Designing a minibinder against the regulator of nucleoside diphosphate kinase

The starting design is a helical minibinder of 94 residues that lays its third helix and the following loop across its target, the regulator of nucleoside diphosphate kinase.

Target sequence: MLTNLDDEYLLIKESDYLSLTEFIKCNRSEATVALAEEMRKAKVLADEGFPDNVVSLNATVDFFDPELSKESKVTLVLPWQADLTKRKVSILSPVGCALIGLRTGKRINWPLLNGKTRTLDIVGVSQMQKRKIRSRA

Starting design: SIEEILDKMSSKQLLKAYKIIDKKIKKARAKKDKKAMSELIEIENLISLVMMNRGFFYPGANEALENFYKKHPEEKKEREKIEKEVLKEYKKKQ

Predicted starting complex, target first:
């Protein structure tokens, strides 16, 4: 089980909380139970004013890999949206489950097939452009 | 693109490629060949991303697997073997 090293509350946007809760209700598995447990620990905040540096659903997360001295990106998505060619990672994956609600400055473990992990720094979050309340412009 | 190439490979092919990549990384590190290391590690990270999206590290991600199996029906037969090998290597670190 992954643990956050800094023991902070996760911050989850209200719209994400609703979407993920509905997904979990409709899709029972070990992965969705684990996600539900992580979400139970989270503080839910209104979409208005949600911090720009906190990972939310559909956000693109920039990582820094110290060994490569390079940045890389993934976009956190629901499972059916996962797509390697666009670097979209499922919320149910170990990385995805660990990402939701973290802020810049935190680290995650990237699993490798040889049983090792690579620690990557979260250096940026690019939020999905606010789905405008389209009825207002 | 390398992402497109990796996405088309079977999980069995990816595991074989990973083992070759892992050996090459060890050799490049011993030679202090930073350019080769950087290129090989990028491929290693992408292989892991593919395998994550195929559910190998977290077997409950069935929706992503549905699309994968449409493209790779032969992999269903090898799934249990590949999952066992991946989990075996993962647990050695713990």
């Amino acid at each position: 089980m992954l643990t956050n090293l800094d023991d902070e509350y996760l911050l989850i946007k209200e719209s994400d909380y609703l979407s993920l809760t509905e997904f979990i209700k409709c899709n029972r598995s070990e992965a969705t139970v684990a996600l539900a447990e992580e979400m139970r620990k989270a503080k839910v905040l209104a979409d208005e004013g949600f911090p720009d540096n906190v990972v939310s659903l559909n956000a693109t997360v920039d990582f820094f890999d110290p060994e490569l001295s390079k940045e890389s990106k993934v976009t956190l998505v629901l499972p059916w949206q996962a797509d390697l060619t666009k670097r979209k990672v499922s919320i149910l994956s170990p990385v995805g489950c660990a990402l939701i609600g973290l802020r810049t400055g935190k680290r995650i473990n990237w699993p490798l097939l040889n049983g090792k992990t690579r620690t990557l720094d979260i250096v940026g979050v690019s939020q999905m452009q606010k789905r405008k309340i389209r009825s207002r412009a | 693109s390398i992402e497109e190439i990796l996405d088309k490979m079977s999980s069995k092919q990816l595991l074989k490629a990973y083992k070759i990549i892992d050996k090459k990384i060890k050799k490049a590190r011993a030679k202090k060949d930073k350019k080769a290391m950087s290129e090989l590690i990028e491929i290693e990270n992408l292989i892991s991303l593919v395998m994550m999206n195929r559910g190998f590290f977290y077997p409950g991600a069935n929706e992503a697997l549905e699309n994968f199996y449409k493209k790779h029906p032969e992999e269903k037969k090898e799934r249990e073997k590949i999952e066992k090998e991946v989990l075996k290597e993962y647990k050695k670190k713990q």

Target residues are labelled as such; all others belong to the binder. On helix 3, Leu49 rests against target Leu84, Val89 and Trp110, and Glu44 forms a salt bridge with target Arg118. In the loop, Phe57 and Tyr58 both meet target Pro94. Helix 1 reaches target Leu84, while helices 2 and 5 touch target Leu113.

All structures and binding effects here are a prediction model's estimates, presumably sensible but not measured. Each trial alters the best design so far, called the parent sequence, and is compared with it.

Q: What does Met37Gln do in helix 3?

A: Predicted binding is about the same, and the parent sequence stays. Met37 only grazes target Glu67 and Leu68, and glutamine makes no lasting contact, so there is probably little to lose.

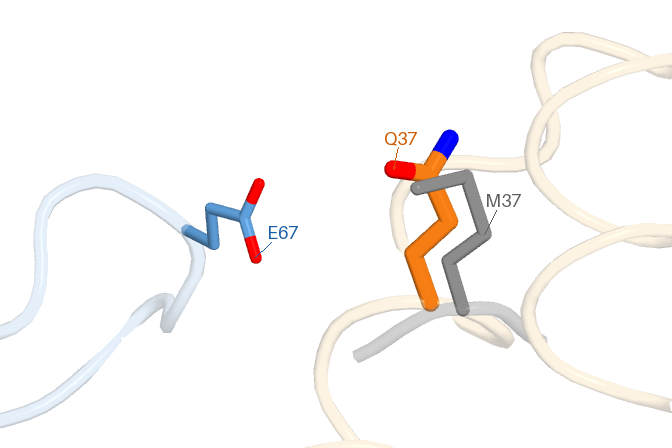
Met37Gln beside target Glu67, with the old side chain gray, the new one orange and the target blue. Throughout, dashed lines are the polar contacts of just the one model drawn; the description keeps to bonds found in a majority of the models.

Q: How does Glu4Lys + Val50Ala fare, in helices 1 and 3?

A: The modelled interaction gets stronger, and both substitutions are kept. Position 4 still brushes target Thr85, and the smaller Ala50 still meets target Leu84. Asp7 gains contact with target Thr85, and Leu46 and Leu49 with target Arg87. Less bulk may let the helices settle closer, but neither substitution is tested alone.

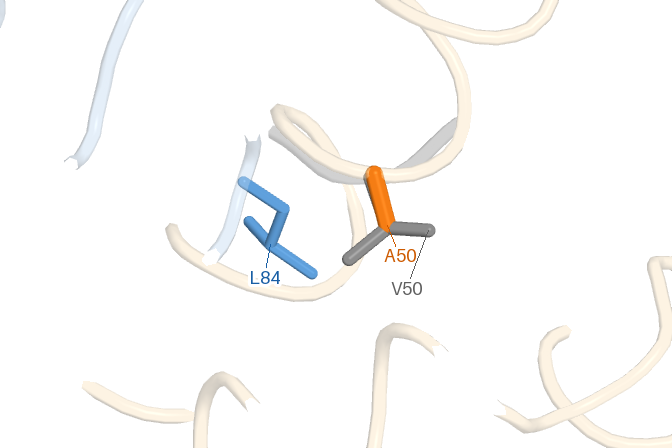
Val50Ala beside target Leu84.

Q: What follows from Glu66Leu in helix 4?

A: It gives a better predicted binder and is carried forward. Neither side chain has a steady hold on the target, and Leu46 loses contact with target Arg87, so the contacts do not explain the gain. Leucine might stabilize the binder's own fold.

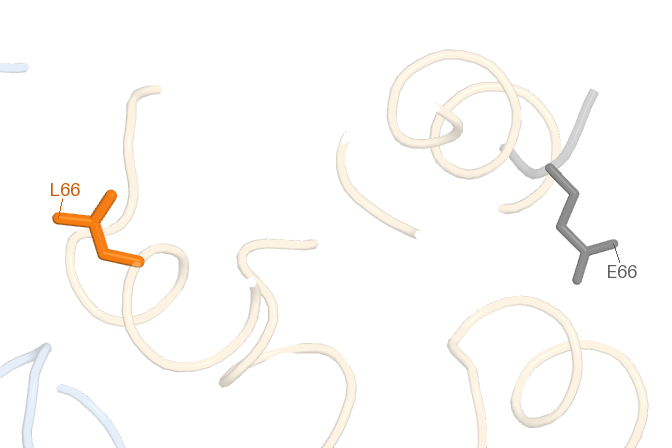
Glu66Leu, with the old binder laid onto the new pose and no target residue near enough to draw.

Q: What happens with Asp7Phe + Ile41Tyr + Ser48Ile, in helices 1 and 3?

A: The modelled interaction gets much weaker, with no reliable placement of the binder. In the parent sequence, Asp7 meets target Leu84 and Thr85, Ile41 meets target Leu68 and Arg118, and Ser48 hydrogen-bonds to the backbone of target Pro111. Isoleucine's side chain cannot make that bond, and any of these larger residues could crowd the interface.

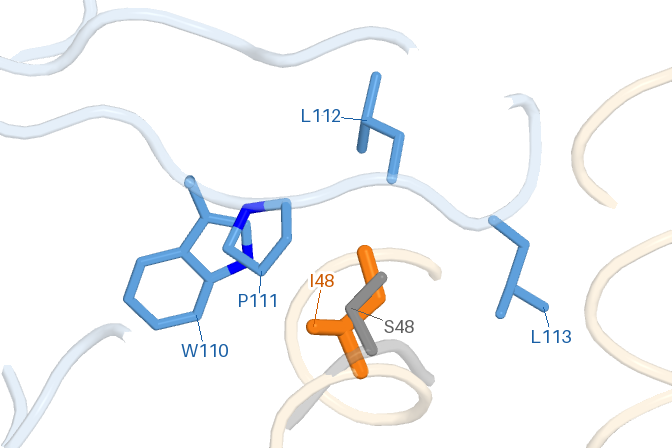
Ser48Ile with target Trp110, Pro111, Leu112 and Leu113.

Q: How does the loop substitution Phe57Asp compare?

A: It is predicted to weaken binding greatly, leaving the pose uncertain. Phe57 lies against target Pro94, Pro111, Leu112 and Leu113. A short, charged aspartate presumably cannot cover this nonpolar patch and is costly to bury there.

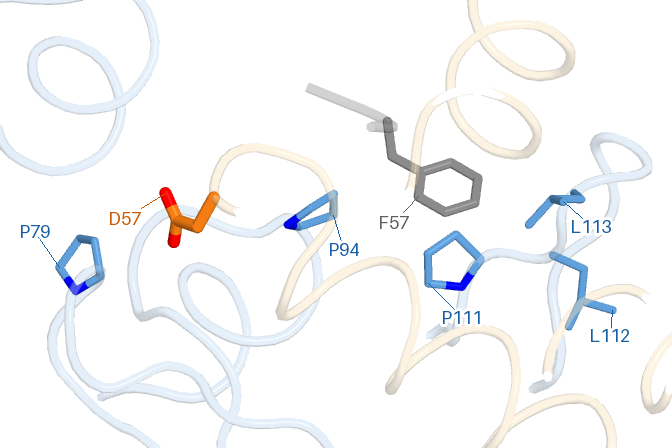
Phe57Asp laid onto the earlier pose, near target Pro94, Pro111, Leu112 and Leu113.

Q: What does Tyr18Asp + Ile20Lys + Ala61Pro do, in helix 2 and the loop?

A: It is predicted to strengthen binding, and all three join the parent sequence. Asp18 keeps contact with target Leu113 but gives up tyrosine's hydrogen bonds to target Asn114. Position 20 remains without a steady partner, and position 61 still grazes target Ser29. Leu15, Met37 and Ser38 gain contacts with target Leu113, Glu67 and Leu68, respectively. Proline may stiffen the loop, though no single substitution can be credited.

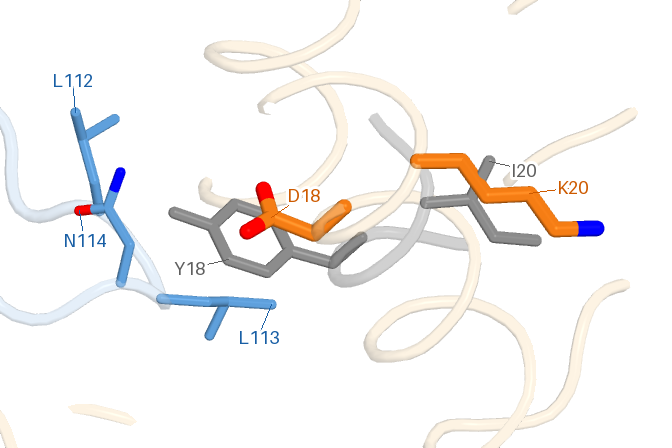
Tyr18Asp and Ile20Lys with target Leu112, Leu113 and Asn114.

Q: What about Leu14Pro + Phe57Tyr, also in helix 2 and the loop?

A: This is a far poorer predicted binder, without a dependable pose. Leu14 only skims target Leu113, but proline could disrupt its helix. Tyrosine adds a hydroxyl where Phe57 meets the target's nonpolar patch. Either could be responsible.

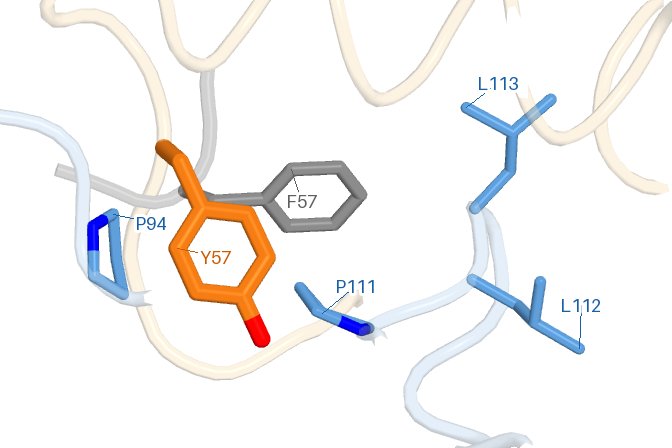
Phe57Tyr with target Pro94, Pro111, Leu112 and Leu113.

Q: How does Arg29Lys + Phe57Arg + Pro61Arg fare in the same regions?

A: The modelled interaction gets far weaker, and the binder shifts. Lys29 lacks arginine's salt bridge to target Glu67, and Arg61 loses a light touch on target Ser29. Of Phe57's partners, Arg57 retains only faint contact with target Pro94, again suggesting that charge suits this patch poorly.

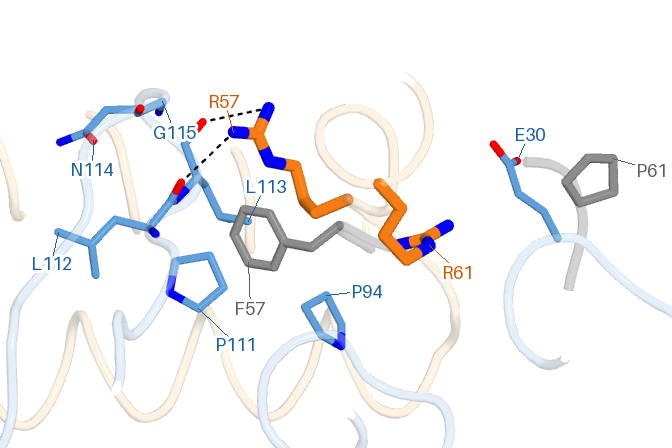
Phe57Arg and Pro61Arg with target Glu30, Pro94 and Pro111 through Gly115.

Q: What is the effect of Pro59Tyr in the loop?

A: It is predicted to weaken binding sharply. Pro59 sits against target Glu30 and Ala31, which tyrosine hardly reaches, and contacts elsewhere rearrange. Proline's compact, rigid ring probably both fits here and shapes the loop.

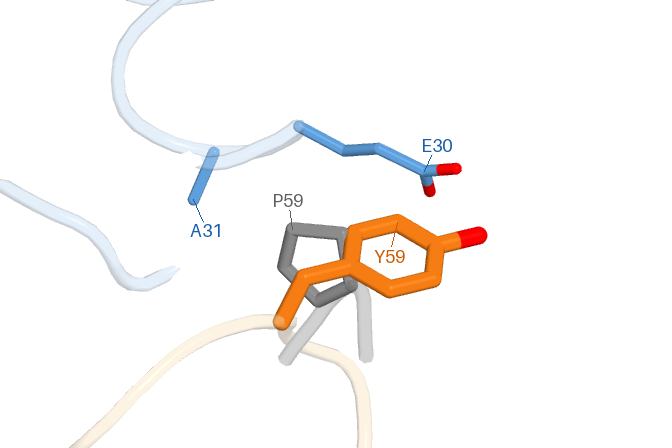
Pro59Tyr near target Glu30 and Ala31, with the old binder laid onto the new pose.

Q: How does the trial of Asp7Asn + Asn53Tyr + Glu89Asp go, in helices 1, 3 and 5?

A: The result is a poorer predicted binder. Asn7 preserves contact with target Leu84 and Thr85. Tyr53 loses asparagine's hydrogen bond to the backbone of target Lys88 and only brushes target Ala82 and Leu84, while the shorter Asp89 loosens contact with target Asn114. Either loss may contribute.

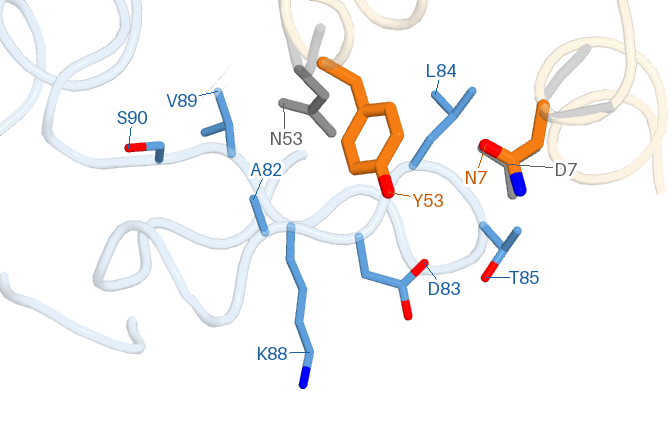
Asn53Tyr and Asp7Asn with target residues including Ala82, Leu84, Thr85 and Lys88.

Q: What comes of Leu49Glu + Phe56Tyr + Tyr90Phe?

A: The modelled interaction gets much weaker, and no trustworthy pose emerges. Glutamate brings charge where Leu49 nestles among target Leu84, Arg87, Val89 and Trp110, a largely nonpolar site. In helix 5, Tyr90 touches target Gly115 and hydrogen-bonds to the backbone of target Leu112, so losing its hydroxyl may also matter. Loop residue Phe56 has no steady contact to lose.

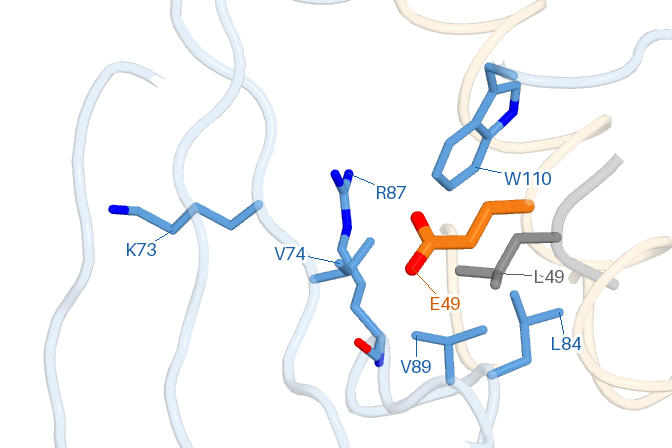
Leu49Glu laid onto the earlier pose, near target Leu84, Arg87, Val89 and Trp110.

Q: What does Asp7Leu do in helix 1?

A: Predicted binding is essentially unchanged, so Asp7 stays. Leucine keeps contact with target Leu84 but not Thr85. The position appears not to need its charge.

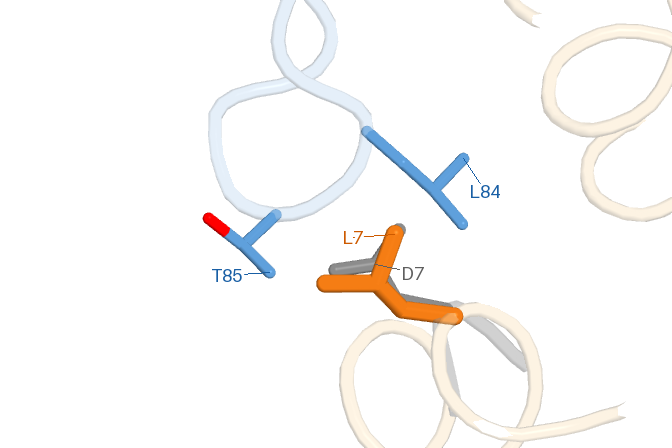
Asp7Leu with target Leu84 and Thr85.

Q: How does Ser38Thr + Leu49Asp fare in helix 3?

A: It makes a much poorer predicted binder that cannot be placed reliably. Ser38 touches target Leu68 and hydrogen-bonds to target Ser69, where threonine's extra methyl might interfere. Replacing Leu49 with an acid again plausibly spoils nonpolar packing, despite nearby target Arg87, though neither trial isolates this.

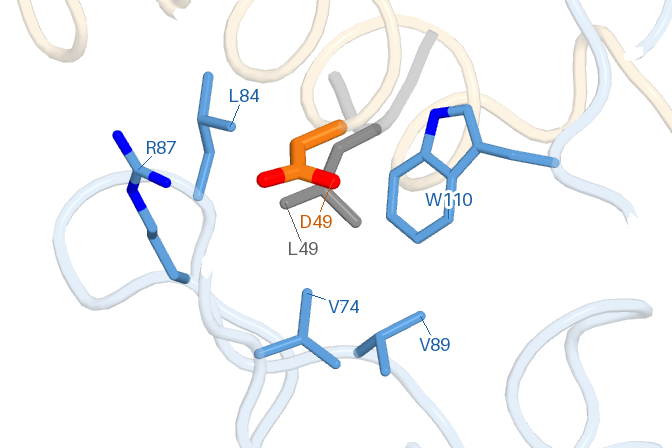
Leu49Asp laid onto the earlier pose, near target Val74, Leu84, Arg87, Val89 and Trp110.

Q: And Glu42Trp + Glu44Met, on the same helix?

A: The pair is predicted to weaken binding severely, with no convincing pose. In the parent sequence, Glu42 pairs with target Arg87, and Glu44 pairs with target Arg118 while touching target Leu112. Uncharged replacements can form neither salt bridge, and tryptophan's bulk may add strain.

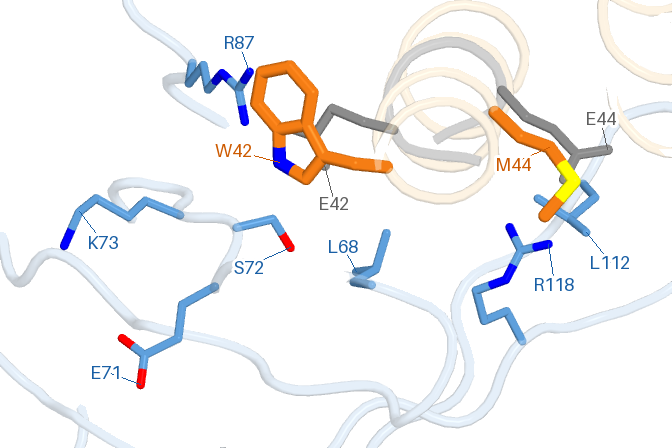
Glu42Trp and Glu44Met laid onto the earlier pose, near target Arg87, Leu112 and Arg118.

Q: What happens with Tyr58Asn + Glu89Asn + Tyr90Glu, in the loop and helix 5?

A: The modelled interaction gets far weaker. All three positions let go: Tyr58 of target Leu92, Ser93 and Pro94, Glu89 of target Asn114, and Tyr90 of target Leu112 and Gly115. Each tyrosine supplies packing and a hydrogen bond to the target backbone, probably beyond the reach of its shorter replacement.

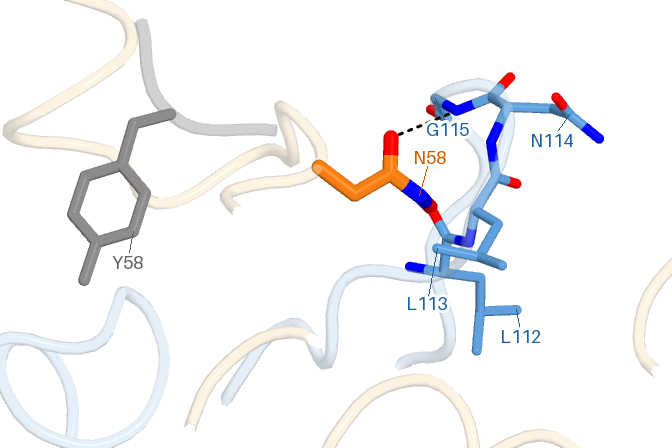
Tyr58Asn with target Leu112 through Gly115, the old binder laid onto the new pose.

Q: How does Asp18Phe + Pro59Met + Glu89Leu compare?

A: It is a far poorer predicted binder. Phe18 adds contact with target Asn114 and Leu89 maintains it, but Met59 loses proline's hold on target Glu30 and Ala31. Given Pro59Tyr, the missing proline is a likely cause, though not isolated here.

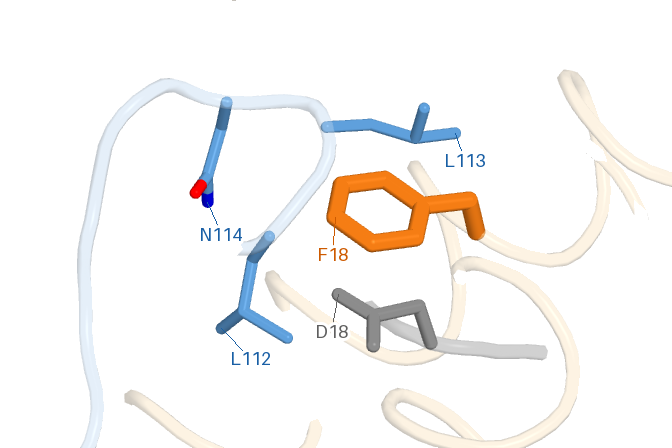
Asp18Phe with target Leu112, Leu113 and Asn114.

Q: What does Arg29Lys do by itself?

A: The modelled interaction stays about level, and Arg29 is retained. The salt bridge to target Glu67 disappears, while Glu42 gains one with target Lys70. The lost bridge seems dispensable, which points to the loop substitutions as the trouble in Arg29Lys + Phe57Arg + Pro61Arg.

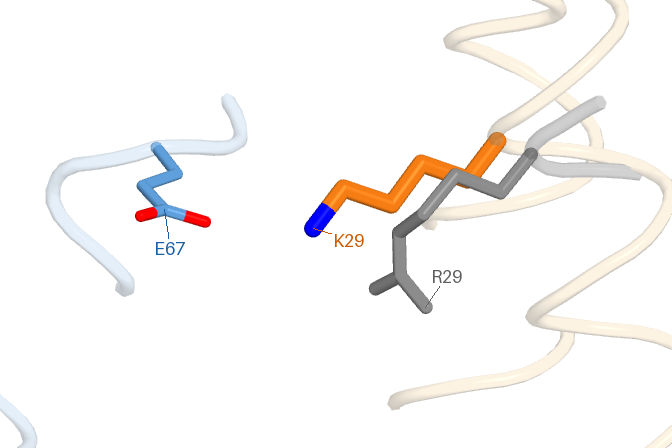
Arg29Lys with target Glu67.

Q: What follows from Met37Pro + Phe57Ile + Pro59Asn?

A: Together they are predicted to weaken binding greatly. Position 37 leaves target Glu67, position 57 leaves the nonpolar patch, and position 59 leaves target Glu30 and Ala31. Hydrophobicity alone may not suffice at 57, but adding a helix proline and removing a loop proline could also distort the backbone.

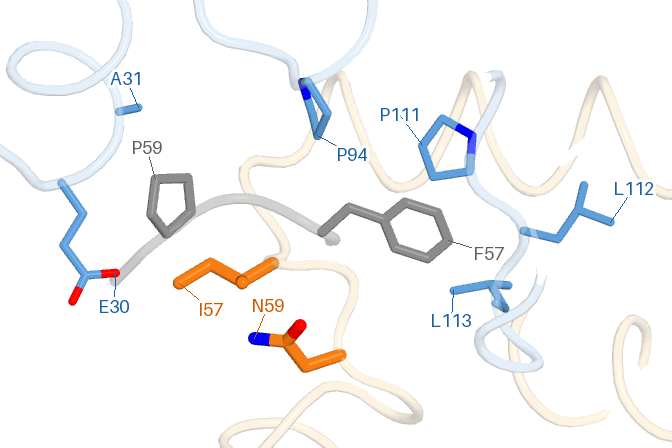
Phe57Ile and Pro59Asn with target Glu30, Ala31, Pro94 and Pro111 through Leu113.

Q: What is the effect of Glu44Asn in helix 3?

A: The modelled interaction gets much weaker, and the pose becomes uncertain. Shorter and neutral, asparagine cannot reproduce the salt bridge with target Arg118 and may not reach target Leu112. Losing Glu44 could therefore also account for the outcome of Glu42Trp + Glu44Met.

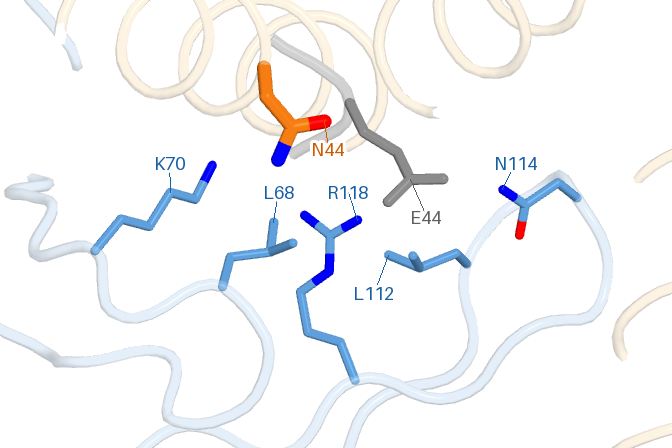
Glu44Asn with target residues including Leu112 and Arg118.

The best design overall carries Glu4Lys + Tyr18Asp + Ile20Lys + Val50Ala + Ala61Pro + Glu66Leu. It is a far better predicted binder than the starting design, with a confidently modelled interface.

Final design: SIEKILDKMSSKQLLKADKKIDKKIKKARAKKDKKAMSELIEIENLISLAMMNRGFFYPGPNEALLNFYKKHPEEKKEREKIEKEVLKEYKKKQ

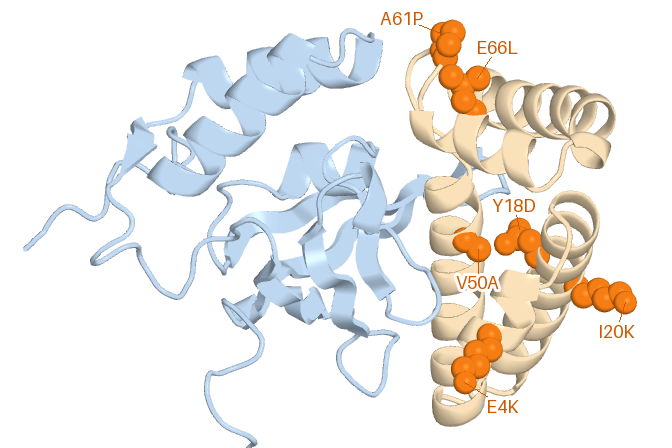
The final complex, with the target pale blue, the binder pale orange and side chains that differ from the start as orange spheres.

Against this target, the predictions most clearly favor a nonpolar aromatic Phe57 on target Pro94 and Pro111 through Leu113, a rigid Pro59 against target Glu30 and Ala31, and an acidic Glu44 reaching target Arg118. Single substitutions support each. Combined trials also suggest keeping hydrophobic Leu49 by target Val89 and Trp110, tyrosines at 58 and 90, and the small hydrogen-bonding residues Ser38, Ser48 and Asn53.

Positions 7, 29 and 37 each tolerate the one substitution tried alone, and the predicted gains come from changes around or away from the central contacts. The predictions favor leaving that center intact, avoiding charge at 57 and probably 49, and being wary of added bulk on the binding face of helix 3 or prolines within helices.